User: My target is a PqqD family protein from an Actinomycetes bacterium. Where does this antibody Fv meet it?

Target: MPGVPDVRPNPEVVFRRLEDEGVLVHLGTNRIYSLNRTGARLWELVAAGHGRSEVKEEMLSEFDVTEQQLEREIETLVSSLLDEGLFTVASSR

Starting Fv: VH: QVQLKESGPGLVQPSQTLSLTCTVSGFSFTGTLLNWVRQATGRGLEWMGGVALGEYELYNSALKSRLTITRDTSKSQVFLKMHSLQSEDTATYYCARLKLPDLFDGPSEDAWGQGTTVTVSS VL: DIQMTQSPASLSASLGETVTIECRASEDIRKYLAWYQQKPGKSPQLLIYNADNLYTGVPSRFSGSGSGTQYSLKINSLQSEDVASYFCQHYLRIPITFGGGTKLELK

A model of the two together, with the target as the first chain:
Amino acid sequence: MPGVPDVRPNPEVVFRRLEDEGVLVHLGTNRIYSLNRTGARLWELVAAGHGRSEVKEEMLSEFDVTEQQLEREIETLVSSLLDEGLFTVASSR
Amino acid sequence: QVQLKESGPGLVQPSQTLSLTCTVSGFSFTGTLLNWVRQATGRGLEWMGGVALGEYELYNSALKSRLTITRDTSKSQVFLKMHSLQSEDTATYYCARLKLPDLFDGPSEDAWGQGTTVTVSS
Amino acid sequence: DIQMTQSPASLSASLGETVTIECRASEDIRKYLAWYQQKPGKSPQLLIYNADNLYTGVPSRFSGSGSGTQYSLKINSLQSEDVASYFCQHYLRIPITFGGGTKLELK
């Protein structure tokens, strides 16, 4: 994930997952988003504190995709979550 | 088959409390937003509120003071209770799974019940 | 709250005509805009989402466009089954709000 700093979930965002669906609720903006299976899993791994390599390794083991496809999807997902204010850049380190 | 069905009284008196039930089948509402929307005859649609993720009750602030939304996840039901009814509350009441912002081709599907008509007599 | 202003309120057109319905949001809704069709006595049915994406099973004569605060629904080659009311809806944030509707009739 080139050019991606450490990210974390915005603490004002609530996430819940059921099976292959996920929903985010931003309590500060009253915005509600749906996530597919890939997006929901990415959220979970980042929320658990996993780093870039570990997120990729876990998702490669769980999804039927090439490493190149997954890297591109993760870059797009993280960028979108940052742009929407759903992820934030970790403040230190 | 995704289905939503509203049930409740058809005729109510002013100042009484409306109680409606939405019964859901073919999907779990604990992974999405389930909404109440009403439509007065010949008028626009008004979002009333809903249950996000089967847990978080959300309300239109204009209605919040007299509206309570609850659920029974074990029966796949969501409830609407609205007190202090007036003639302007005469409407068809729908429960619906509405489209959400989808950042990654999310699976959310739009689905509406048939609606239940409530007349507030005066 | 985001206000959705829809025009016209009613519209008469002939079979085969192209019609356009407009929807204006009181603030940028970032293309989180849906169009619904509602036939008499029926619940609304989704036509267009994300401003310009055709929902599954909807005829290709329907199309949506717009961004920011200005959005349009176009019906090419009007058919008799297109007689209905049409609503726009934003879903940027709660409360979700709808346009006032456009009633489409045949001449």

Advisor: The site spans target strands from Val14 to Leu35, adjoining loops, and a helix bearing Leu77, Ser80, Leu81 and Glu84. All structures and binding effects here are predictions, not measurements. Antibody residues are marked VH or VL, the rest are the target's, and each chain is numbered sequentially.

User: What about glycine in place of VH Asp102 and glutamate in place of VH Gly106?

Advisor: Both originals graze Ser34, and VH Gly106 also brushes Leu35 and Asn36. Predicted binding is unchanged. The new glycine still grazes Ser34 and the glutamate finds no steady partner, suggesting little is at stake. Only improvements enter the working design, so neither stays.

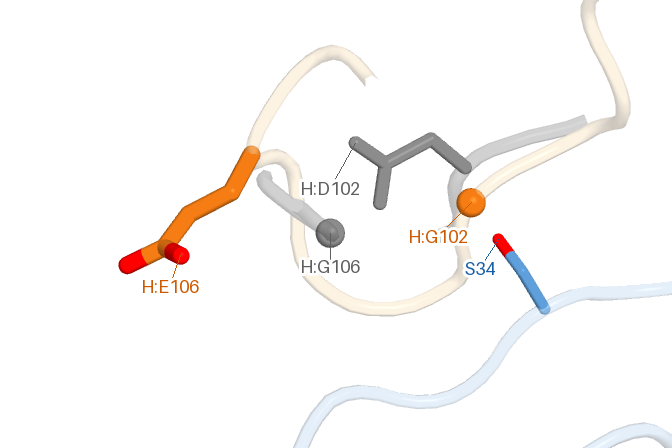
Glycine in place of VH Asp102 and glutamate in place of VH Gly106 near Ser34, with the old binder overlaid on the new pose, old side chains gray, new ones orange and target residues blue. Only one of the repeated predictions is pictured each time, with dashes for its possible hydrogen bonds; the text counts only contacts that most of the models share.

User: Phenylalanine in place of VH Ser28, with lysine in place of VH Leu100?

Advisor: The serine skims Leu18, while the leucine rests against Ile32 and Ser34. This pair is predicted to bind worse. The phenylalanine has no lasting contact; the lysine meets Val23, Ile32, Tyr33 and Ser34. Charge on that largely nonpolar patch may be costly, though neither substitution is isolated.

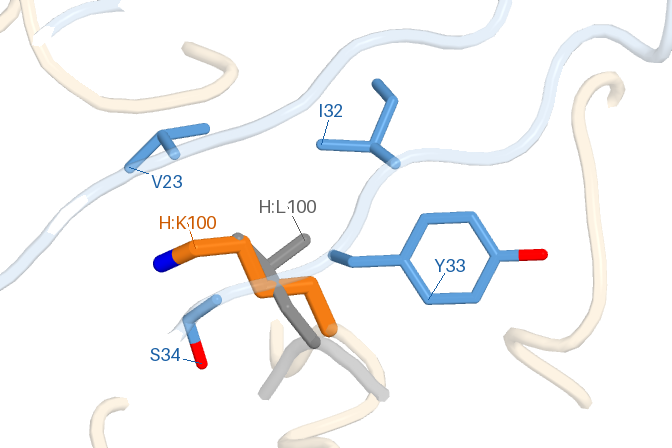
Lysine in place of VH Leu100, with Val23, Ile32, Tyr33 and Ser34.

User: And phenylalanine in place of VH Gly31?

Advisor: The glycine lightly touches Leu18, Glu21 and Val23. The substitution is predicted to be harmless. The ring lies against Arg16, Arg17 and Leu18, so added contact need not bring a gain.

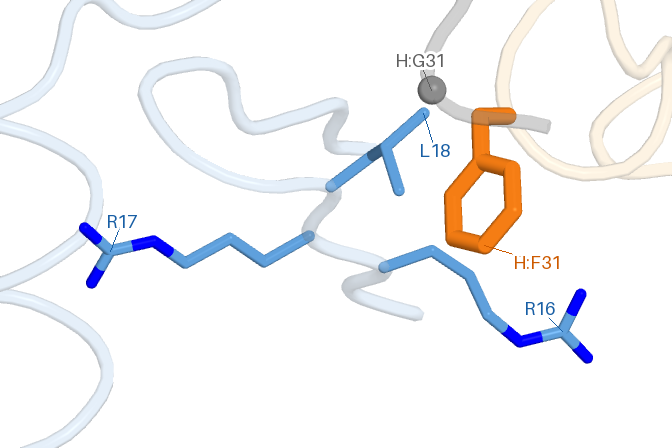
Phenylalanine in place of VH Gly31, beside Arg16, Arg17 and Leu18.

User: How about glutamate in place of VH Leu53 and tryptophan in place of VH Phe104?

Advisor: The leucine contacts Arg16 and Val23; the phenylalanine sits among Leu35, Gly39, Leu77, Ser80 and Leu81. Predicted binding holds level. Glutamate moves to Arg17 and Leu18, and tryptophan to Asn36, Thr38, Glu73 and Leu77, perhaps an even trade.

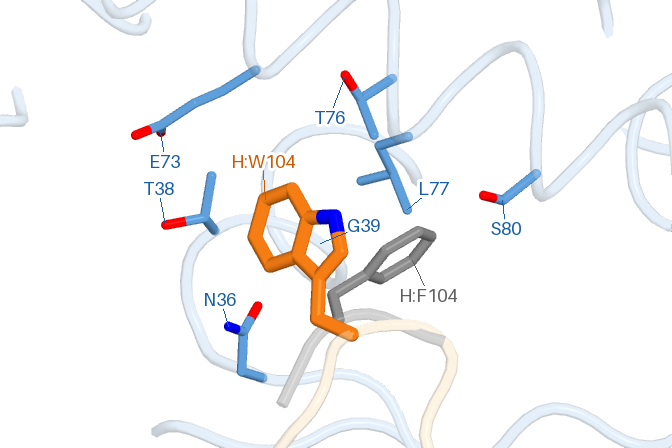
Tryptophan in place of VH Phe104, near Asn36, Thr38, Glu73 and Leu77.

User: What does proline in place of VH Leu100 do?

Advisor: It removes the leucine lying on Ile32 and Ser34, and is predicted to destabilize the complex. Proline hardly reaches either, so lost packing is a likely cause.

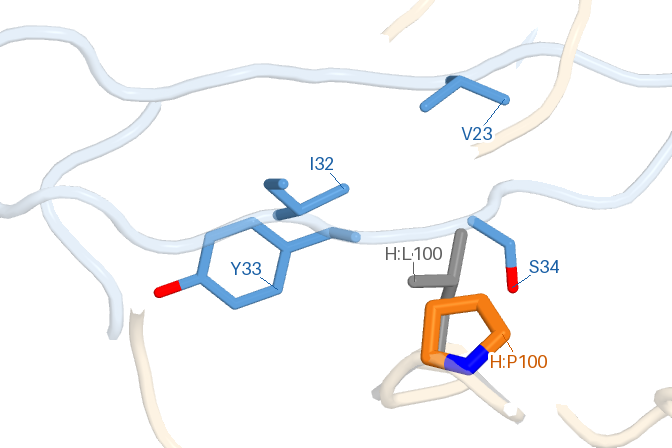
Proline in place of VH Leu100, with Val23, Ile32, Tyr33 and Ser34.

User: Glutamine in place of VH Pro101, plus asparagine in place of VH Gly106?

Advisor: The proline contacts Ile32 and Tyr33 and hydrogen-bonds to Ser34; the glycine skims Ser34 through Asn36. The step is predicted to be neutral. Asparagine meets Asn36, while glutamine keeps Tyr33 and the bond between backbones at Ser34, which may be what matters.

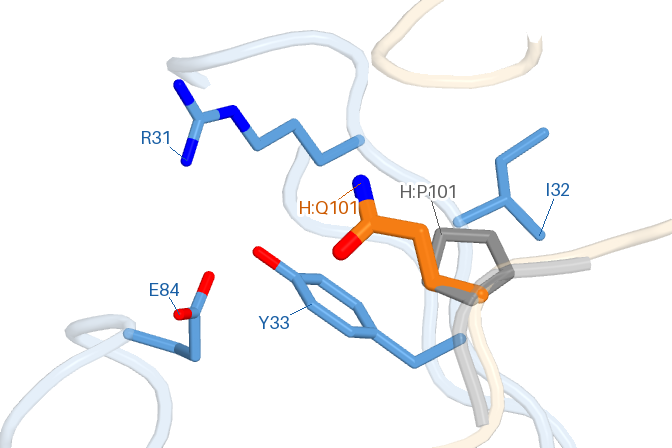
Glutamine in place of VH Pro101, near Arg31, Ile32, Tyr33 and Glu84.

User: And lysine in place of VH Gly106?

Advisor: The glycine only brushes Ser34 through Asn36, and predicted binding stays much the same. Lysine contacts Asn36 and forms a salt bridge with Glu21, which may merely repay the cost of shedding water.

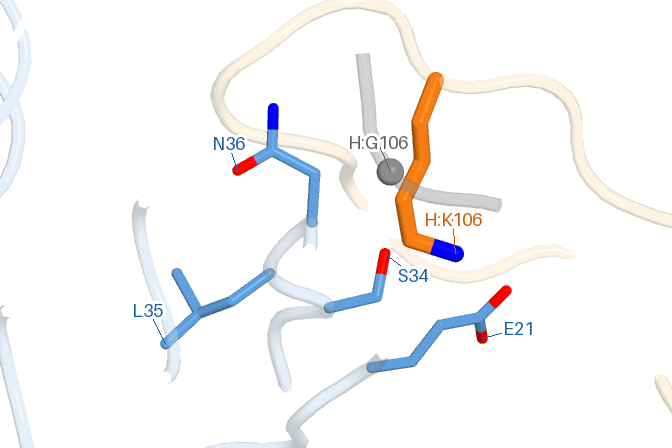
Lysine in place of VH Gly106, with Glu21, Ser34, Leu35 and Asn36.

User: What about lysine in place of VH Gly31?

Advisor: This glycine grazes Leu18, Glu21 and Val23. The substitution is predicted to be harmful. Lysine lies against Leu18; since phenylalanine is tolerated, charge seems a likelier problem than bulk.

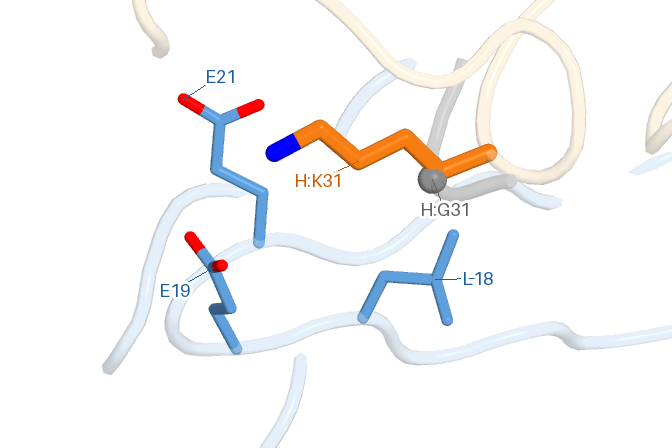
Lysine in place of VH Gly31, near Leu18, Glu19 and Glu21.

User: Valine in place of VL Leu92?

Advisor: The leucine leans on Arg31. Shortening it is predicted to be harmless. Valine scarcely reaches Arg31, suggesting that contact contributes little.

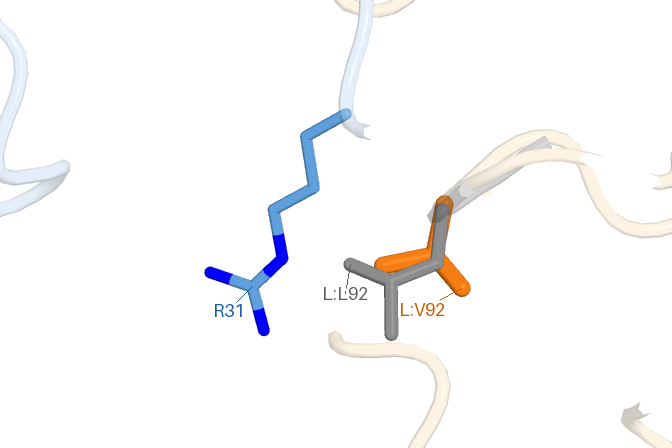
Valine in place of VL Leu92, beside Arg31.

User: How about phenylalanine in place of VH Tyr56 and glycine in place of VH Phe104?

Advisor: The tyrosine touches Val14, and VH Phe104 lies between Leu35 and the helix. The pair is predicted to bind better and joins the working design. VH Phe56 contacts Val14, Arg16 and Val25, the glycine just grazes Leu77, and VH Leu103 gains a backbone hydrogen bond with Ser34. A less polar ring may suit the valines, or glycine may relax the loop; their effects are not separated.

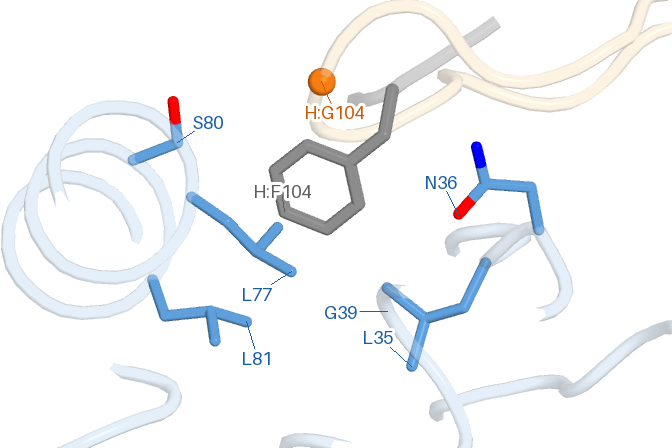
Glycine in place of VH Phe104, with Leu35, Asn36, Leu77 and Leu81.

User: Leucine in place of VH Gly106, with phenylalanine in place of VL Leu92?

Advisor: The glycine now brushes Asn36, and VL Leu92 contacts Arg31. Together the substitutions are predicted to stabilize the complex, and both are kept. VH Leu106 rests on Asn36, while VL Phe92 lies against Arg31 and adds a backbone hydrogen bond to it. Closer packing at either position could be responsible.

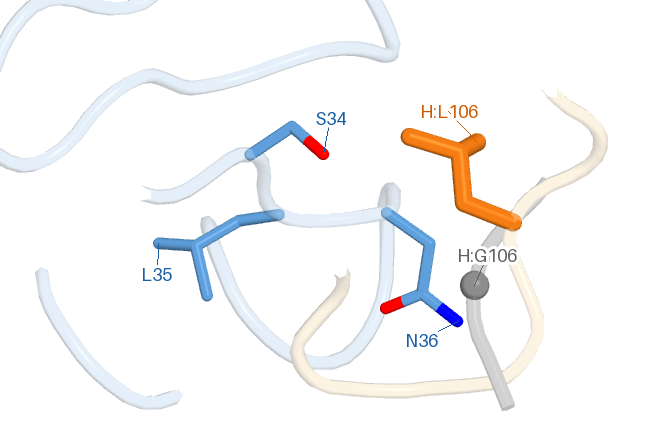
Leucine in place of VH Gly106, near Ser34, Leu35 and Asn36.

User: And isoleucine in place of VH Leu103?

Advisor: The leucine contacts Tyr33 and Leu35 and pairs with Ser34's backbone. This step is predicted to be helpful and carries forward. Isoleucine retains those contacts, reaches Ser80, Leu81 and Leu86, and also bonds to Asn36's backbone. Branching close to the backbone favors an extended shape, which probably suits both strand pairing and this nonpolar groove.

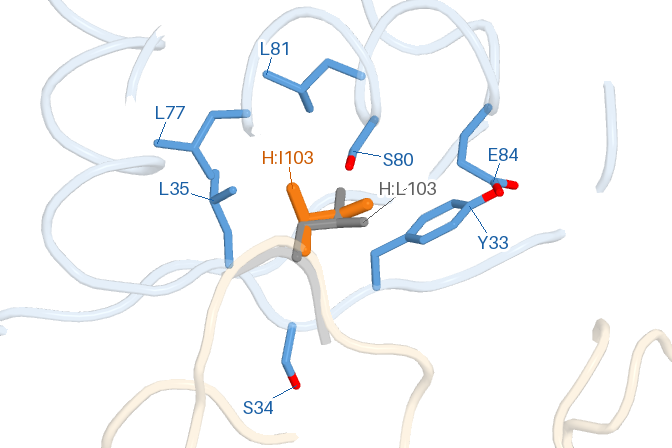
Isoleucine in place of VH Leu103, among Tyr33, Ser34, Leu35, Ser80 and Leu81.

User: Valine in place of VH Leu100, plus leucine in place of VL Ile94?

Advisor: Both originals touch Ile32; the first also meets Tyr33, the second Asn30. No change in binding is predicted. Valine covers Ile32 through Ser34, and leucine keeps Ile32 and the backbone bond to Asn30, so similar nonpolar side chains apparently suffice.

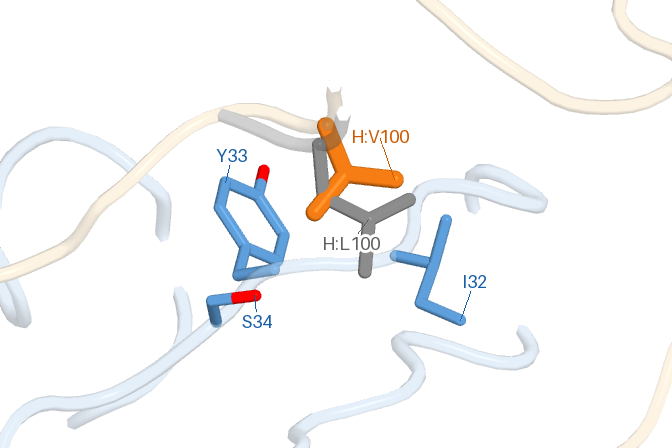
Valine in place of VH Leu100, with Ile32, Tyr33 and Ser34.

User: What if valine in place of VH Leu100 accompanies leucine in place of VH Ala52?

Advisor: VH Leu100 lies on Ile32 and Tyr33; the alanine has no steady partner. Predicted binding is again level. Valine behaves as before, and the new leucine reaches Val25 and Ile32, but VH Phe56 loses Val25 and Leu27, possibly cancelling any gain.

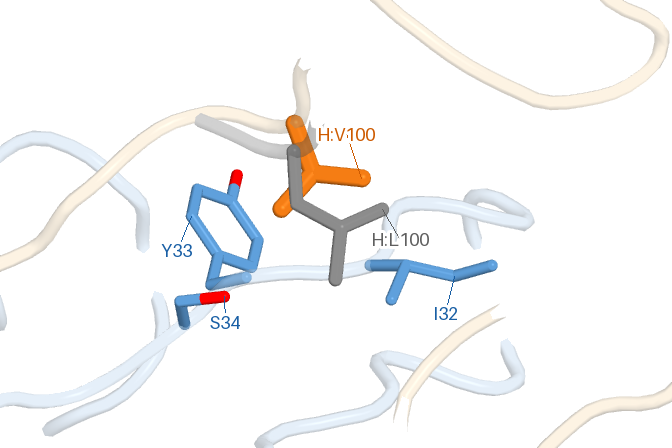
Ile32, Tyr33 and Ser34 beside valine in place of VH Leu100.

User: Glutamate in place of VH Ile103, with tyrosine in place of VL Phe92?

Advisor: The isoleucine fills the groove between strand and helix, and the phenylalanine contacts Arg31. This pair is predicted to bind far worse. The pose shifts, leaving glutamate only grazing Ser34, while tyrosine hydrogen-bonds to Arg31 and Ile32. The nonpolar groove probably rejects the charge, though tyrosine's role cannot be excluded.

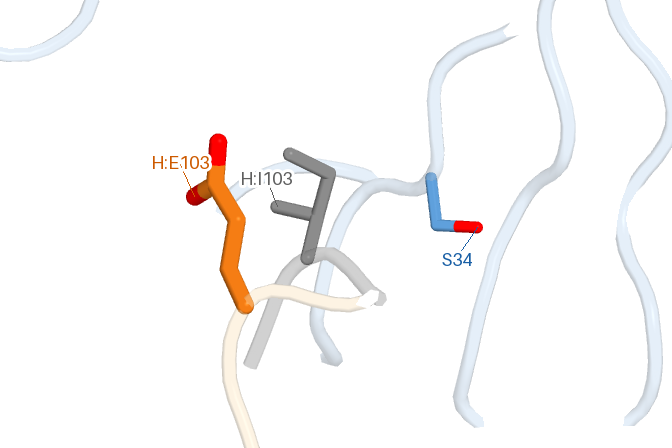
Glutamate in place of VH Ile103 near Ser34, with the old binder overlaid on the new pose.

User: How about threonine in place of VH Phe29 and tyrosine in place of VH Gly31?

Advisor: The phenylalanine skims Leu18; the glycine brushes Glu21 through Val23, and Ser34. The pair is predicted to be harmless. Threonine makes no lasting contact and tyrosine hardly meets Leu18, so both seem peripheral.

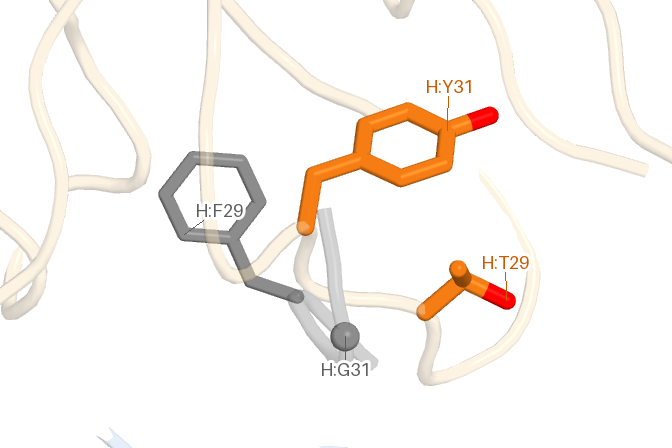
Threonine in place of VH Phe29 and tyrosine in place of VH Gly31, with the old binder overlaid on the new pose.

User: Asparagine in place of VL Phe92?

Advisor: The phenylalanine rests on Arg31 and hydrogen-bonds to it. Predicted binding is about the same. Asparagine only brushes Arg31, which VL Arg30 now contacts. The ring seems dispensable, hinting that the earlier paired gain owes more to VH Leu106.

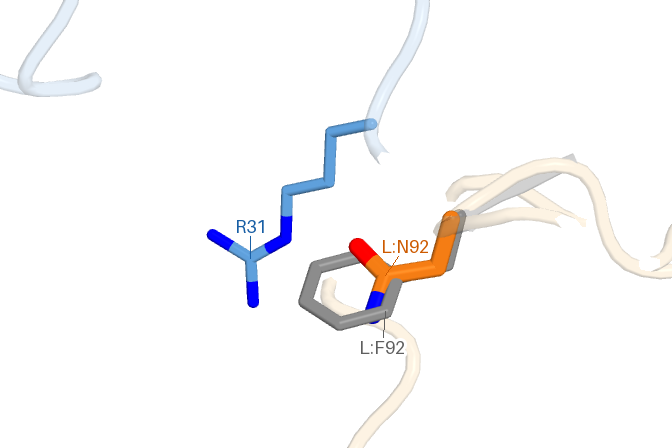
Asparagine in place of VL Phe92, beside Arg31.

User: Tryptophan in place of VH Leu53, with threonine in place of VH Asp105?

Advisor: The leucine contacts Arg16, Leu18 and Val23, and the aspartate has a backbone hydrogen bond to Asn36. The step is predicted to be neutral. Threonine preserves that bond; tryptophan keeps only Leu18, but VH Ala52 and VH Phe56 pick up Arg16, perhaps compensating.

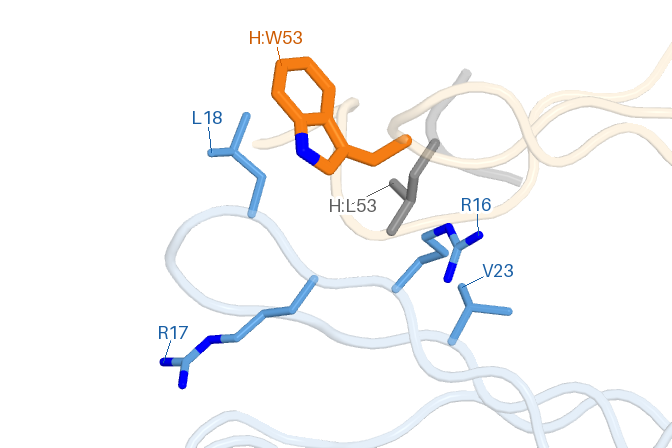
Tryptophan in place of VH Leu53, near Arg16, Arg17, Leu18 and Val23.

User: Which design is best overall?

Advisor: The working design, which is predicted to bind far better than the start. It carries VH Phe56, VH Ile103, VH Gly104, VH Leu106 and VL Phe92.

Its sequence: VH: QVQLKESGPGLVQPSQTLSLTCTVSGFSFTGTLLNWVRQATGRGLEWMGGVALGEFELYNSALKSRLTITRDTSKSQVFLKMHSLQSEDTATYYCARLKLPDIGDLPSEDAWGQGTTVTVSS VL: DIQMTQSPASLSASLGETVTIECRASEDIRKYLAWYQQKPGKSPQLLIYNADNLYTGVPSRFSGSGSGTQYSLKINSLQSEDVASYFCQHYFRIPITFGGGTKLELK

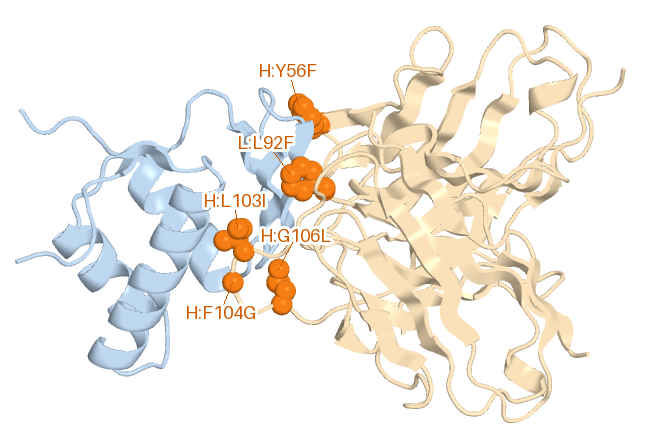
The whole final complex, with the target pale blue, the binder pale orange and side chains that differ from the start as orange spheres.

User: What does this target want from a binder?

Advisor: The predictions favor a VH CDR3 loop that pairs with the backbone of Ser34 and Asn36 and sets VH Ile103 among Tyr33, Leu35, Leu81 and Leu86. Nearby, VH position 100 suits leucine or valine, and VL position 94 isoleucine or leucine, both against Ile32.

They also favor VH Phe56 on Val14 and Val25, glycine at VH position 104 and leucine at VH position 106, although these gains come from paired substitutions. VL position 92, beside Arg31, is permissive. Salt bridges join VH Glu55 to Arg16 and VL Arg30 to Glu84, but their worth is untested.

The predictions disfavor proline at VH position 100 and lysine at VH position 31. On evidence from pairs, they also argue against lysine at VH position 100 and especially glutamate at VH position 103, where the target offers mostly nonpolar surface.